# Side-chain changes in a minibinder against a DUF4376 protein

An arginine projects from a helix of the target, a DUF4376 domain-containing protein, at a site it shares with lysines, acidic residues and exposed tyrosines. A 64-residue minibinder with three helices was modelled against this surface. Every structure and binding outcome here was predicted, and none was measured.

Target sequence: MKYWKQGFYDEPIEGSVEIEDDYYNDLLEGQSEGKEIYEGDNGVPILVEHEYSIDEIKEMKVNRILLYDKSKAVNSFTLSGKEMWLDKDTRVGLKNSISIEQDMGRTETVLWFDGVKYTIPILNALAMLNSLELYALDCYNVTQLHLAAIKKMYIVSQIEEYDYTVGYPEKLLFE

Starting binder: MKFDLKEIFQEFQEQLDSMSDTELVEKGDEYLAEFRKNKQTKQLRLFDRFIMKLLLRKERRRKR

Backbone model:
Amino acid sequence: MKYWKQGFYDEPIEGSVEIEDDYYNDLLEGQSEGKEIYEGDNGVPILVEHEYSIDEIKEMKVNRILLYDKSKAVNSFTLSGKEMWLDKDTRVGLKNSISIEQDMGRTETVLWFDGVKYTIPILNALAMLNSLELYALDCYNVTQLHLAAIKKMYIVSQIEEYDYTVGYPEKLLFE
Amino acid sequence: MKFDLKEIFQEFQEQLDSMSDTELVEKGDEYLAEFRKNKQTKQLRLFDRFIMKLLLRKERRRKR
Repeated sequence: MKYWKQGFYDEPIEGSVEIEDDYYNDLLEGQSEGKEIYEGDNGVPILVEHEYSIDEIKEMKVNRILLYDKSKAVNSFTLSGKEMWLDKDTRVGLKNSISIEQDMGRTETVLWFDGVKYTIPILNALAMLNSLELYALDCYNVTQLHLAAIKKMYIVSQIEEYDYTVGYPEKLLFE
Repeated sequence: MKFDLKEIFQEFQEQLDSMSDTELVEKGDEYLAEFRKNKQTKQLRLFDRFIMKLLLRKERRRKR
């Protein structure tokens, strides 16, 4: 048994509709053929064929590109063999704080990743943070090129098949 | 490697609540890269739309 409330669950939740396993499999089969699951009058999921306008398809693709830009596929790096990620606010804050440490005559700083303490030379930390900002700028420009390309398209299949994963710089690796 | 869309759709729907929007896009784009590599353009278009619909469903669950 599956249960439907804006998605499928293995256990009942408040307001969910019970779905037999055979019916659930029929829904999956219809999706693999290009149909979409829509909520019917009684809250029962049904298969519907929906035609999208070109503007709707563009908006969907733009949202995907923006999410890809925020993903680990774009915003991660490797430090000592481990995949790491720092959001922009953290990178900006660390650079500001470490620059102040340098001005106060310190030569080492502390970084924390996944509960592990790293003591590294300030010059190395600032070089890493600067490299990450230039990488992020390059990624931003690639994302803008993809968005501009989508805006100029007028063929649905071209928009749907557009590969926005190309053109990004190689991820940075630090020792 | 040849992928069965029905199995992939089931996998994504079962994991929907455990993935962030960016994780969903990351995992989805891995499959899309394989479809491009194998020149499976129909599966690519169907799967691309499927991922977009899952993202819309996640958004609806967060808003009331």

The arginine was target Arg64. In the starting model, binder helices 2 and 3 lay around it, while helix 1 rested on target Leu28, Gln31 and Ser32. Each mutant was built on the baseline, the best design up to that point, and compared with it. All changes refer to binder residues.

## 1. p.Leu5Thr/p.Val25Tyr

With p.Leu5Thr/p.Val25Tyr, computed binding went down sharply. Thr5 in helix 1 only grazed target Ser32, against which leucine had packed. In helix 2, Tyr25 kept valine's contact with target Leu67 but lost Tyr68, and binder Thr22 left target Lys70 and Ser71. The larger ring may have displaced this helix, although neither change was tested alone. Both were discarded.

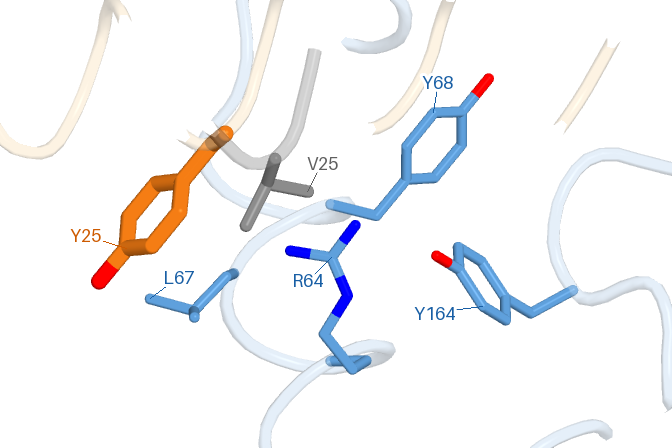
Close-up of p.Val25Tyr, with the old side chain gray, the new one orange, and target Arg64, Leu67, Tyr68 and Tyr164 blue. Here and below, any dashes link polar atoms that lie close in one sampled model; the text counts only contacts that most of the models share.

## 2. p.Arg45Ser/p.Leu55Met

The helix 3 mutant p.Arg45Ser/p.Leu55Met was strongly disfavored by the calculation and was dropped. Arg45 had formed salt bridges with target Glu160 and Glu161, and Leu55 had packed against target Leu67. Serine cannot supply that charge pairing, but the mutant could not be placed reliably, so the cause remained uncertain.

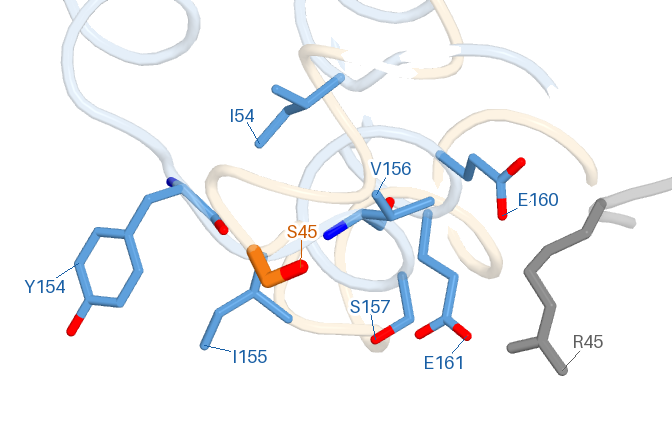
The p.Arg45Ser change, overlaid on the baseline pose, near target Ser157, Glu160 and Glu161.

## 3. p.Arg49Asn/p.Arg61Leu

Predicted affinity was much lower for p.Arg49Asn/p.Arg61Leu, also in helix 3. Asn49 lost arginine's packing on target Tyr52 and its salt bridge to Glu160. Leu61 still touched target Gln6, but its nonpolar side chain could not hydrogen-bond to that residue's backbone or to Tyr9. The two effects could not be separated, and the baseline stood.

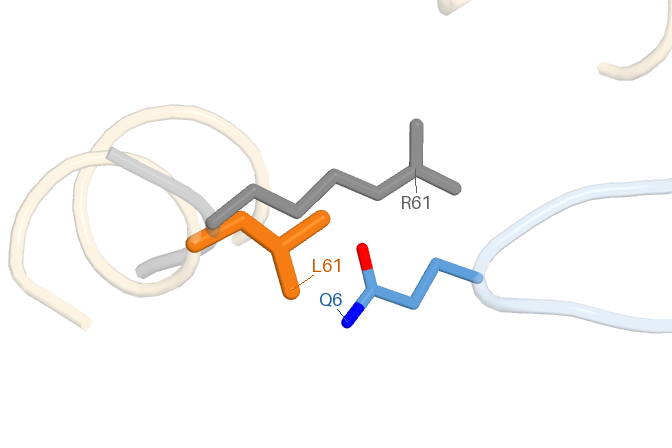
The p.Arg61Leu change beside target Gln6, with the old binder superposed on the new pose.

## 4. p.Phe9Ser/p.Arg64Asp

The p.Phe9Ser/p.Arg64Asp mutant was expected to be a far weaker binder and was set aside. Phe9 in helix 1 had covered target Gln31 and Ser32, while the binder's terminal Arg64 had sat near the like-charged target Lys5. No dependable pose emerged. Lost bulk at position 9 may have outweighed any relief of repulsion.

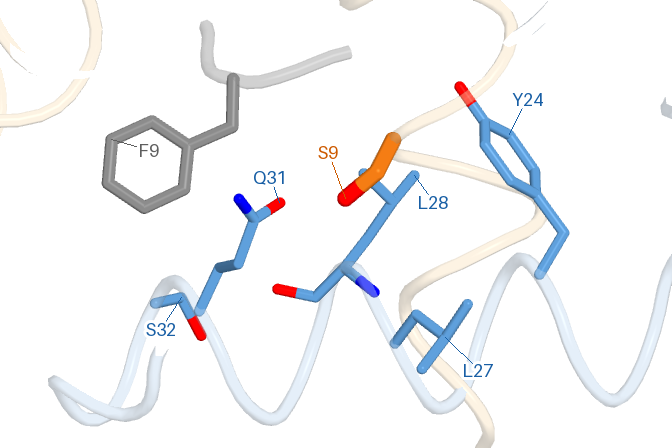
The p.Phe9Ser change, overlaid on the baseline pose, near target Leu28, Gln31 and Ser32.

## 5. p.Met52Asp

Computed binding went up markedly with p.Met52Asp. Methionine in helix 3 had packed against target Met60 and Arg64. Aspartate kept both contacts and added a salt bridge to that arginine, which already paired with binder Asp29 and Asp48. Better charge complementarity probably explained the gain. This mutant became the baseline.

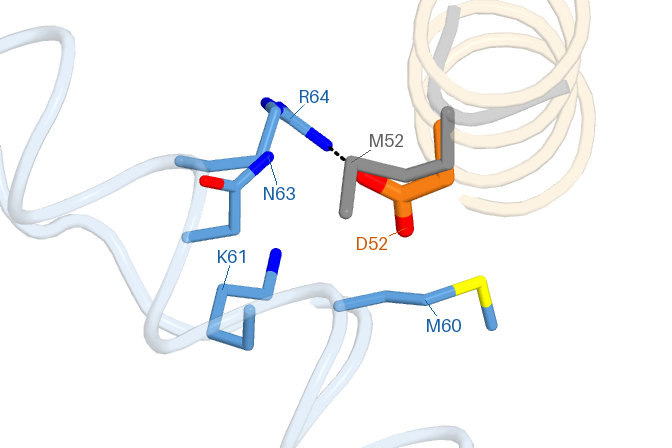
The p.Met52Asp change with target Met60, Lys61, Asn63 and Arg64.

## 6. p.Arg49Ser

The p.Arg49Ser change was predicted to be neutral and was not kept. Serine gave up the packing on target Tyr52 and the salt bridge to Glu160, while binder Leu56 came into contact with Tyr52. Arginine's interactions here thus appeared dispensable in this baseline.

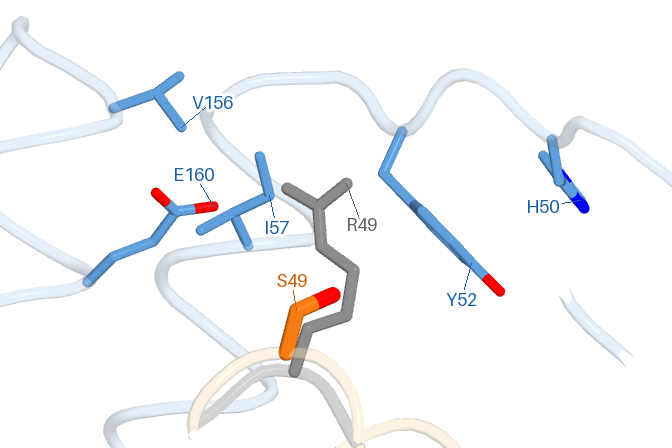
The p.Arg49Ser change with target Tyr52, Ile57 and Glu160.

## 7. p.Arg49Phe

At the same position, p.Arg49Phe was predicted to be highly deleterious and was rejected. Its pose was too uncertain to assign contacts. Since serine had been tolerated, losing the charge was an unlikely explanation. A rigid, nonpolar ring may instead have fitted poorly beside target Tyr52 and Glu160.

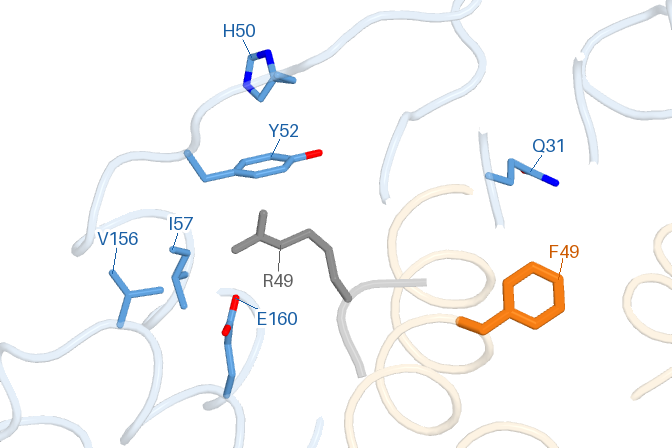
The p.Arg49Phe change, overlaid on the baseline pose, near target His50, Tyr52 and Glu160.

## 8. p.Leu5Gln/p.Arg61His

Predicted affinity was essentially unchanged by p.Leu5Gln/p.Arg61His. Leu5 made only glancing contact with target Ser32 in this baseline, whereas glutamine hydrogen-bonded to its backbone. His61 stayed against target Gln6 but lost arginine's hydrogen bond to that backbone. The gain and loss may have offset each other, and neither change was retained.

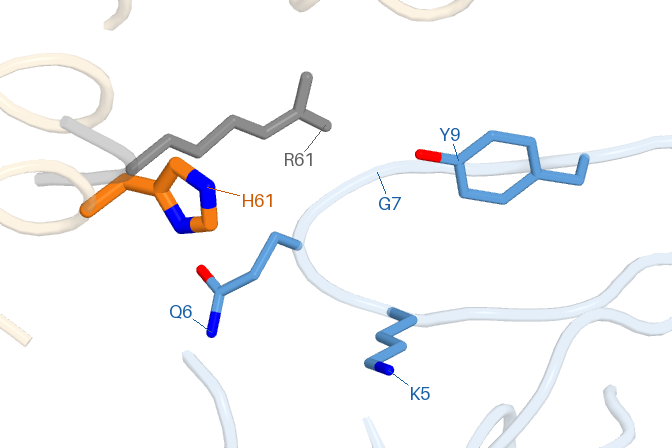
The p.Arg61His change with target Lys5, Gln6, Gly7 and Tyr9.

## 9. p.Gln10Met/p.Asp48Pro

The calculation disfavored p.Gln10Met/p.Asp48Pro, which was not carried forward. Met10 in helix 1 kept the packing on target Leu28 and added Tyr24. Pro48 lost aspartate's salt bridges to target Lys61 and Arg64, along with a backbone hydrogen bond to the latter. Proline also tends to distort helices, making it the likelier, though unproven, cause.

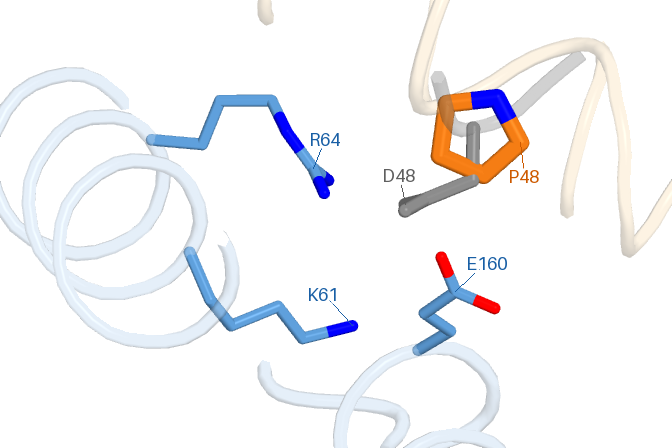
The p.Asp48Pro change with target Lys61, Arg64 and Glu160.

## 10. p.Asp48Thr

Computed binding held about level with p.Asp48Thr, and the baseline remained. Threonine lost both salt bridges but preserved the backbone hydrogen bond to target Arg64 and the packing on Glu160. Helix geometry may therefore have mattered more than charge here, at least with binder Asp29 and Asp52 present.

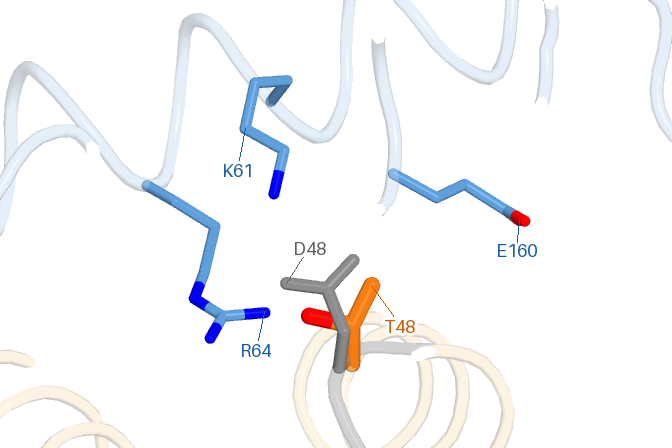
The p.Asp48Thr change with target Lys61, Arg64 and Glu160.

## 11. p.Lys53Arg

For p.Lys53Arg in helix 3, predicted affinity was about the same. Arginine preserved lysine's salt bridge to target Glu36 and also reached Tyr38. Either basic residue seemed to suit this acidic partner, and lysine was kept.

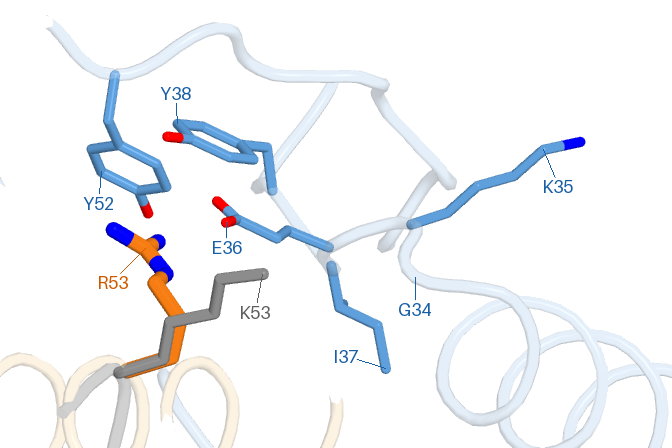
The p.Lys53Arg change with target Glu36, Tyr38 and Tyr52.

## 12. p.Asp48Ala/p.Asp52Thr

Computed binding fell steeply with p.Asp48Ala/p.Asp52Thr, and the mutant was discarded. Ala48 lost its salt bridges and backbone hydrogen bond, scarcely reaching target Arg64 and Glu160. Thr52 packed only on target Met60. Threonine at 48 alone had been tolerated, so removing both negative charges from this basic patch was a plausible cause.

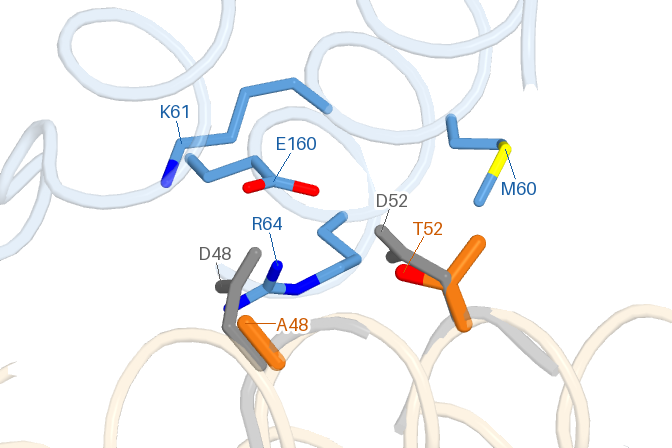
The p.Asp48Ala/p.Asp52Thr changes with target Met60, Lys61, Arg64 and Glu160.

## 13. p.Phe9Ile/p.Arg36Met

A much weaker binder was expected from p.Phe9Ile/p.Arg36Met, so the baseline stayed. Phe9 had packed on target Gln31 and Ser32. Arg36 in helix 2 had formed a salt bridge with target Asp163 and a hydrogen bond to the Tyr162 backbone, neither of which methionine could replace. Without a trustworthy pose, the contacts could not show which change was responsible.

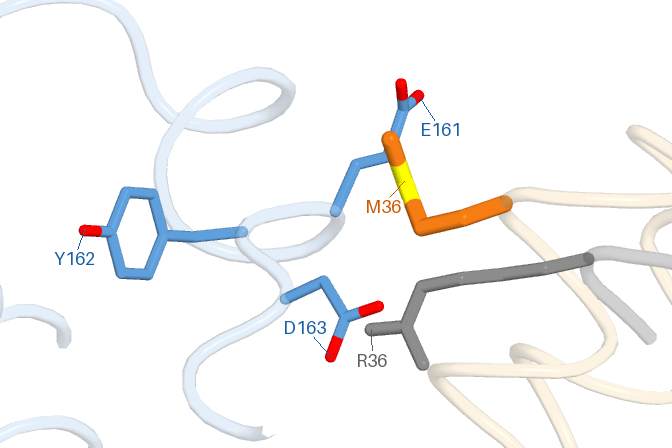
The p.Arg36Met change, overlaid on the baseline pose, near target Glu161, Tyr162 and Asp163.

## 14. p.Leu5Asn/p.Gln13Asn

The helix 1 mutant p.Leu5Asn/p.Gln13Asn had far lower predicted affinity and was abandoned. Leu5 had only brushed target Ser32, and Gln13 had hydrogen-bonded to target Gln31. The shorter Asn13 may have fallen short of that partner, but the complex was not modelled with enough confidence to tell.

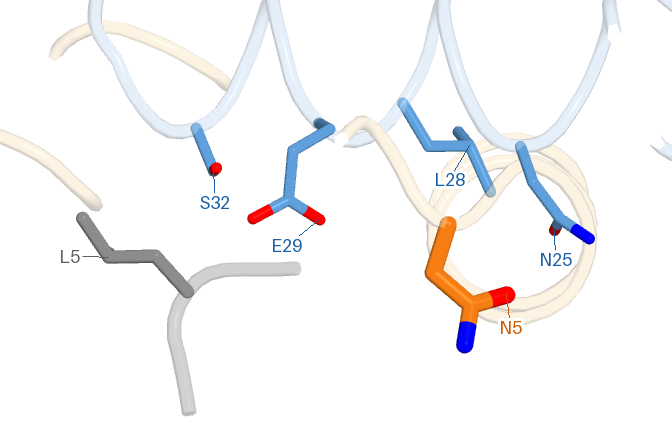
The p.Leu5Asn change, overlaid on the baseline pose, near target Leu28, Glu29 and Ser32.

## 15. p.Gln10Tyr

The calculation was indifferent to p.Gln10Tyr, which was not adopted. Tyrosine kept glutamine's contact with target Leu28 and added Tyr24, while binder Lys6 lost its packing on Leu28. The position accepted a large ring without apparent benefit.

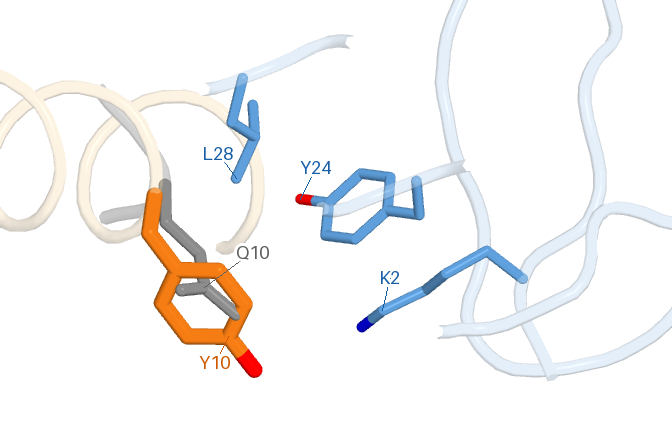
The p.Gln10Tyr change with target Lys2, Tyr24 and Leu28.

## 16. p.Phe9Ile/p.Gln10Arg

Predicted affinity was higher with p.Phe9Ile/p.Gln10Arg, which became the baseline. Ile9 packed on target Gln31 and Ser32, as phenylalanine had. Arg10 retained the contact with target Leu28 and added a hydrogen bond to Asn25. Binder Leu5 also settled against target Ser32, and binder Glu14 hydrogen-bonded to target Tyr24. Helix 1 seemed better seated, though neither change could be credited alone. The tolerance of Ile9 here pointed to p.Arg36Met as the likelier problem in mutant 13.

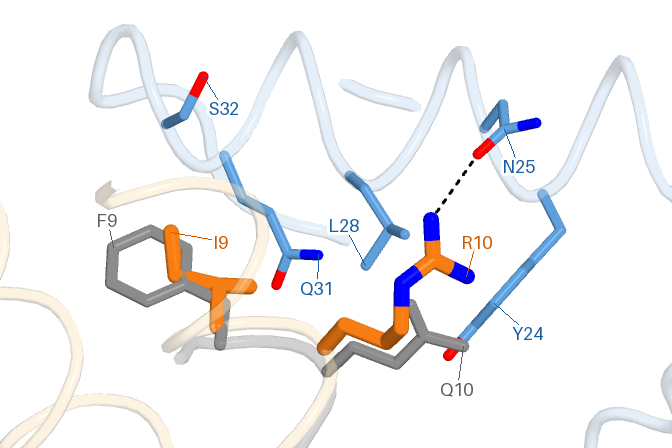
The p.Phe9Ile/p.Gln10Arg changes with target Tyr24, Asn25, Leu28, Gln31 and Ser32.

## 17. p.Glu59Ala

The p.Glu59Ala change was predicted to be neutral and was left out. Neither glutamate nor alanine at this helix 3 position made lasting contact with the target, which probably explained the lack of effect.

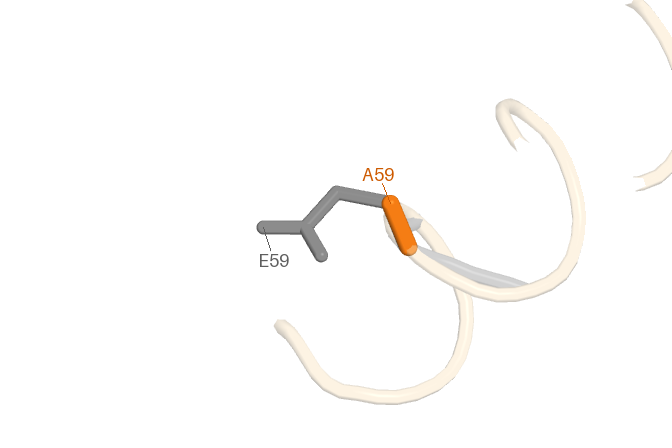
The p.Glu59Ala change, with no target residue close enough to be drawn.

## Final design and requirements of the site

The best design was mutant 16, carrying p.Phe9Ile/p.Gln10Arg/p.Met52Asp. It had a confidently modelled interface and was expected to be a much stronger binder than the starting design.

Final binder: MKFDLKEIIREFQEQLDSMSDTELVEKGDEYLAEFRKNKQTKQLRLFDRFIDKLLLRKERRRKR

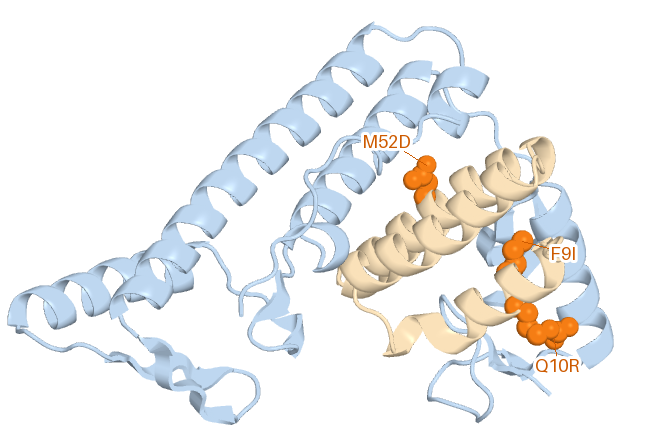
The final complex, with the target pale blue, the binder pale orange and the side chains that differ from the start shown as orange spheres.

The predictions favored negative charge around target Arg64, most clearly aspartate at binder position 52. Binder Asp29 and Asp48 completed this cluster, although threonine could replace Asp48. Binder Arg36 and Arg45 met target Asp163 and Glu161, while Val25 and Leu55 packed on target Leu67. These appeared worth keeping, though they were only changed in pairs. Lysine or arginine at binder position 53 suited target Glu36.

In binder helix 1, the predictions favored a sizeable hydrophobic residue at 9 against target Gln31 and Ser32, best as isoleucine paired with Arg10 reaching target Asn25. They also supported keeping Gln13 for its hydrogen bond to target Gln31.

The calculations argued against phenylalanine at binder position 49 and against removing the acids at 48 and 52 together. On evidence from double mutants only, they also discouraged proline at 48, tyrosine at 25, serine at 9, leucine at 61, and the short polar residues threonine and asparagine at 5.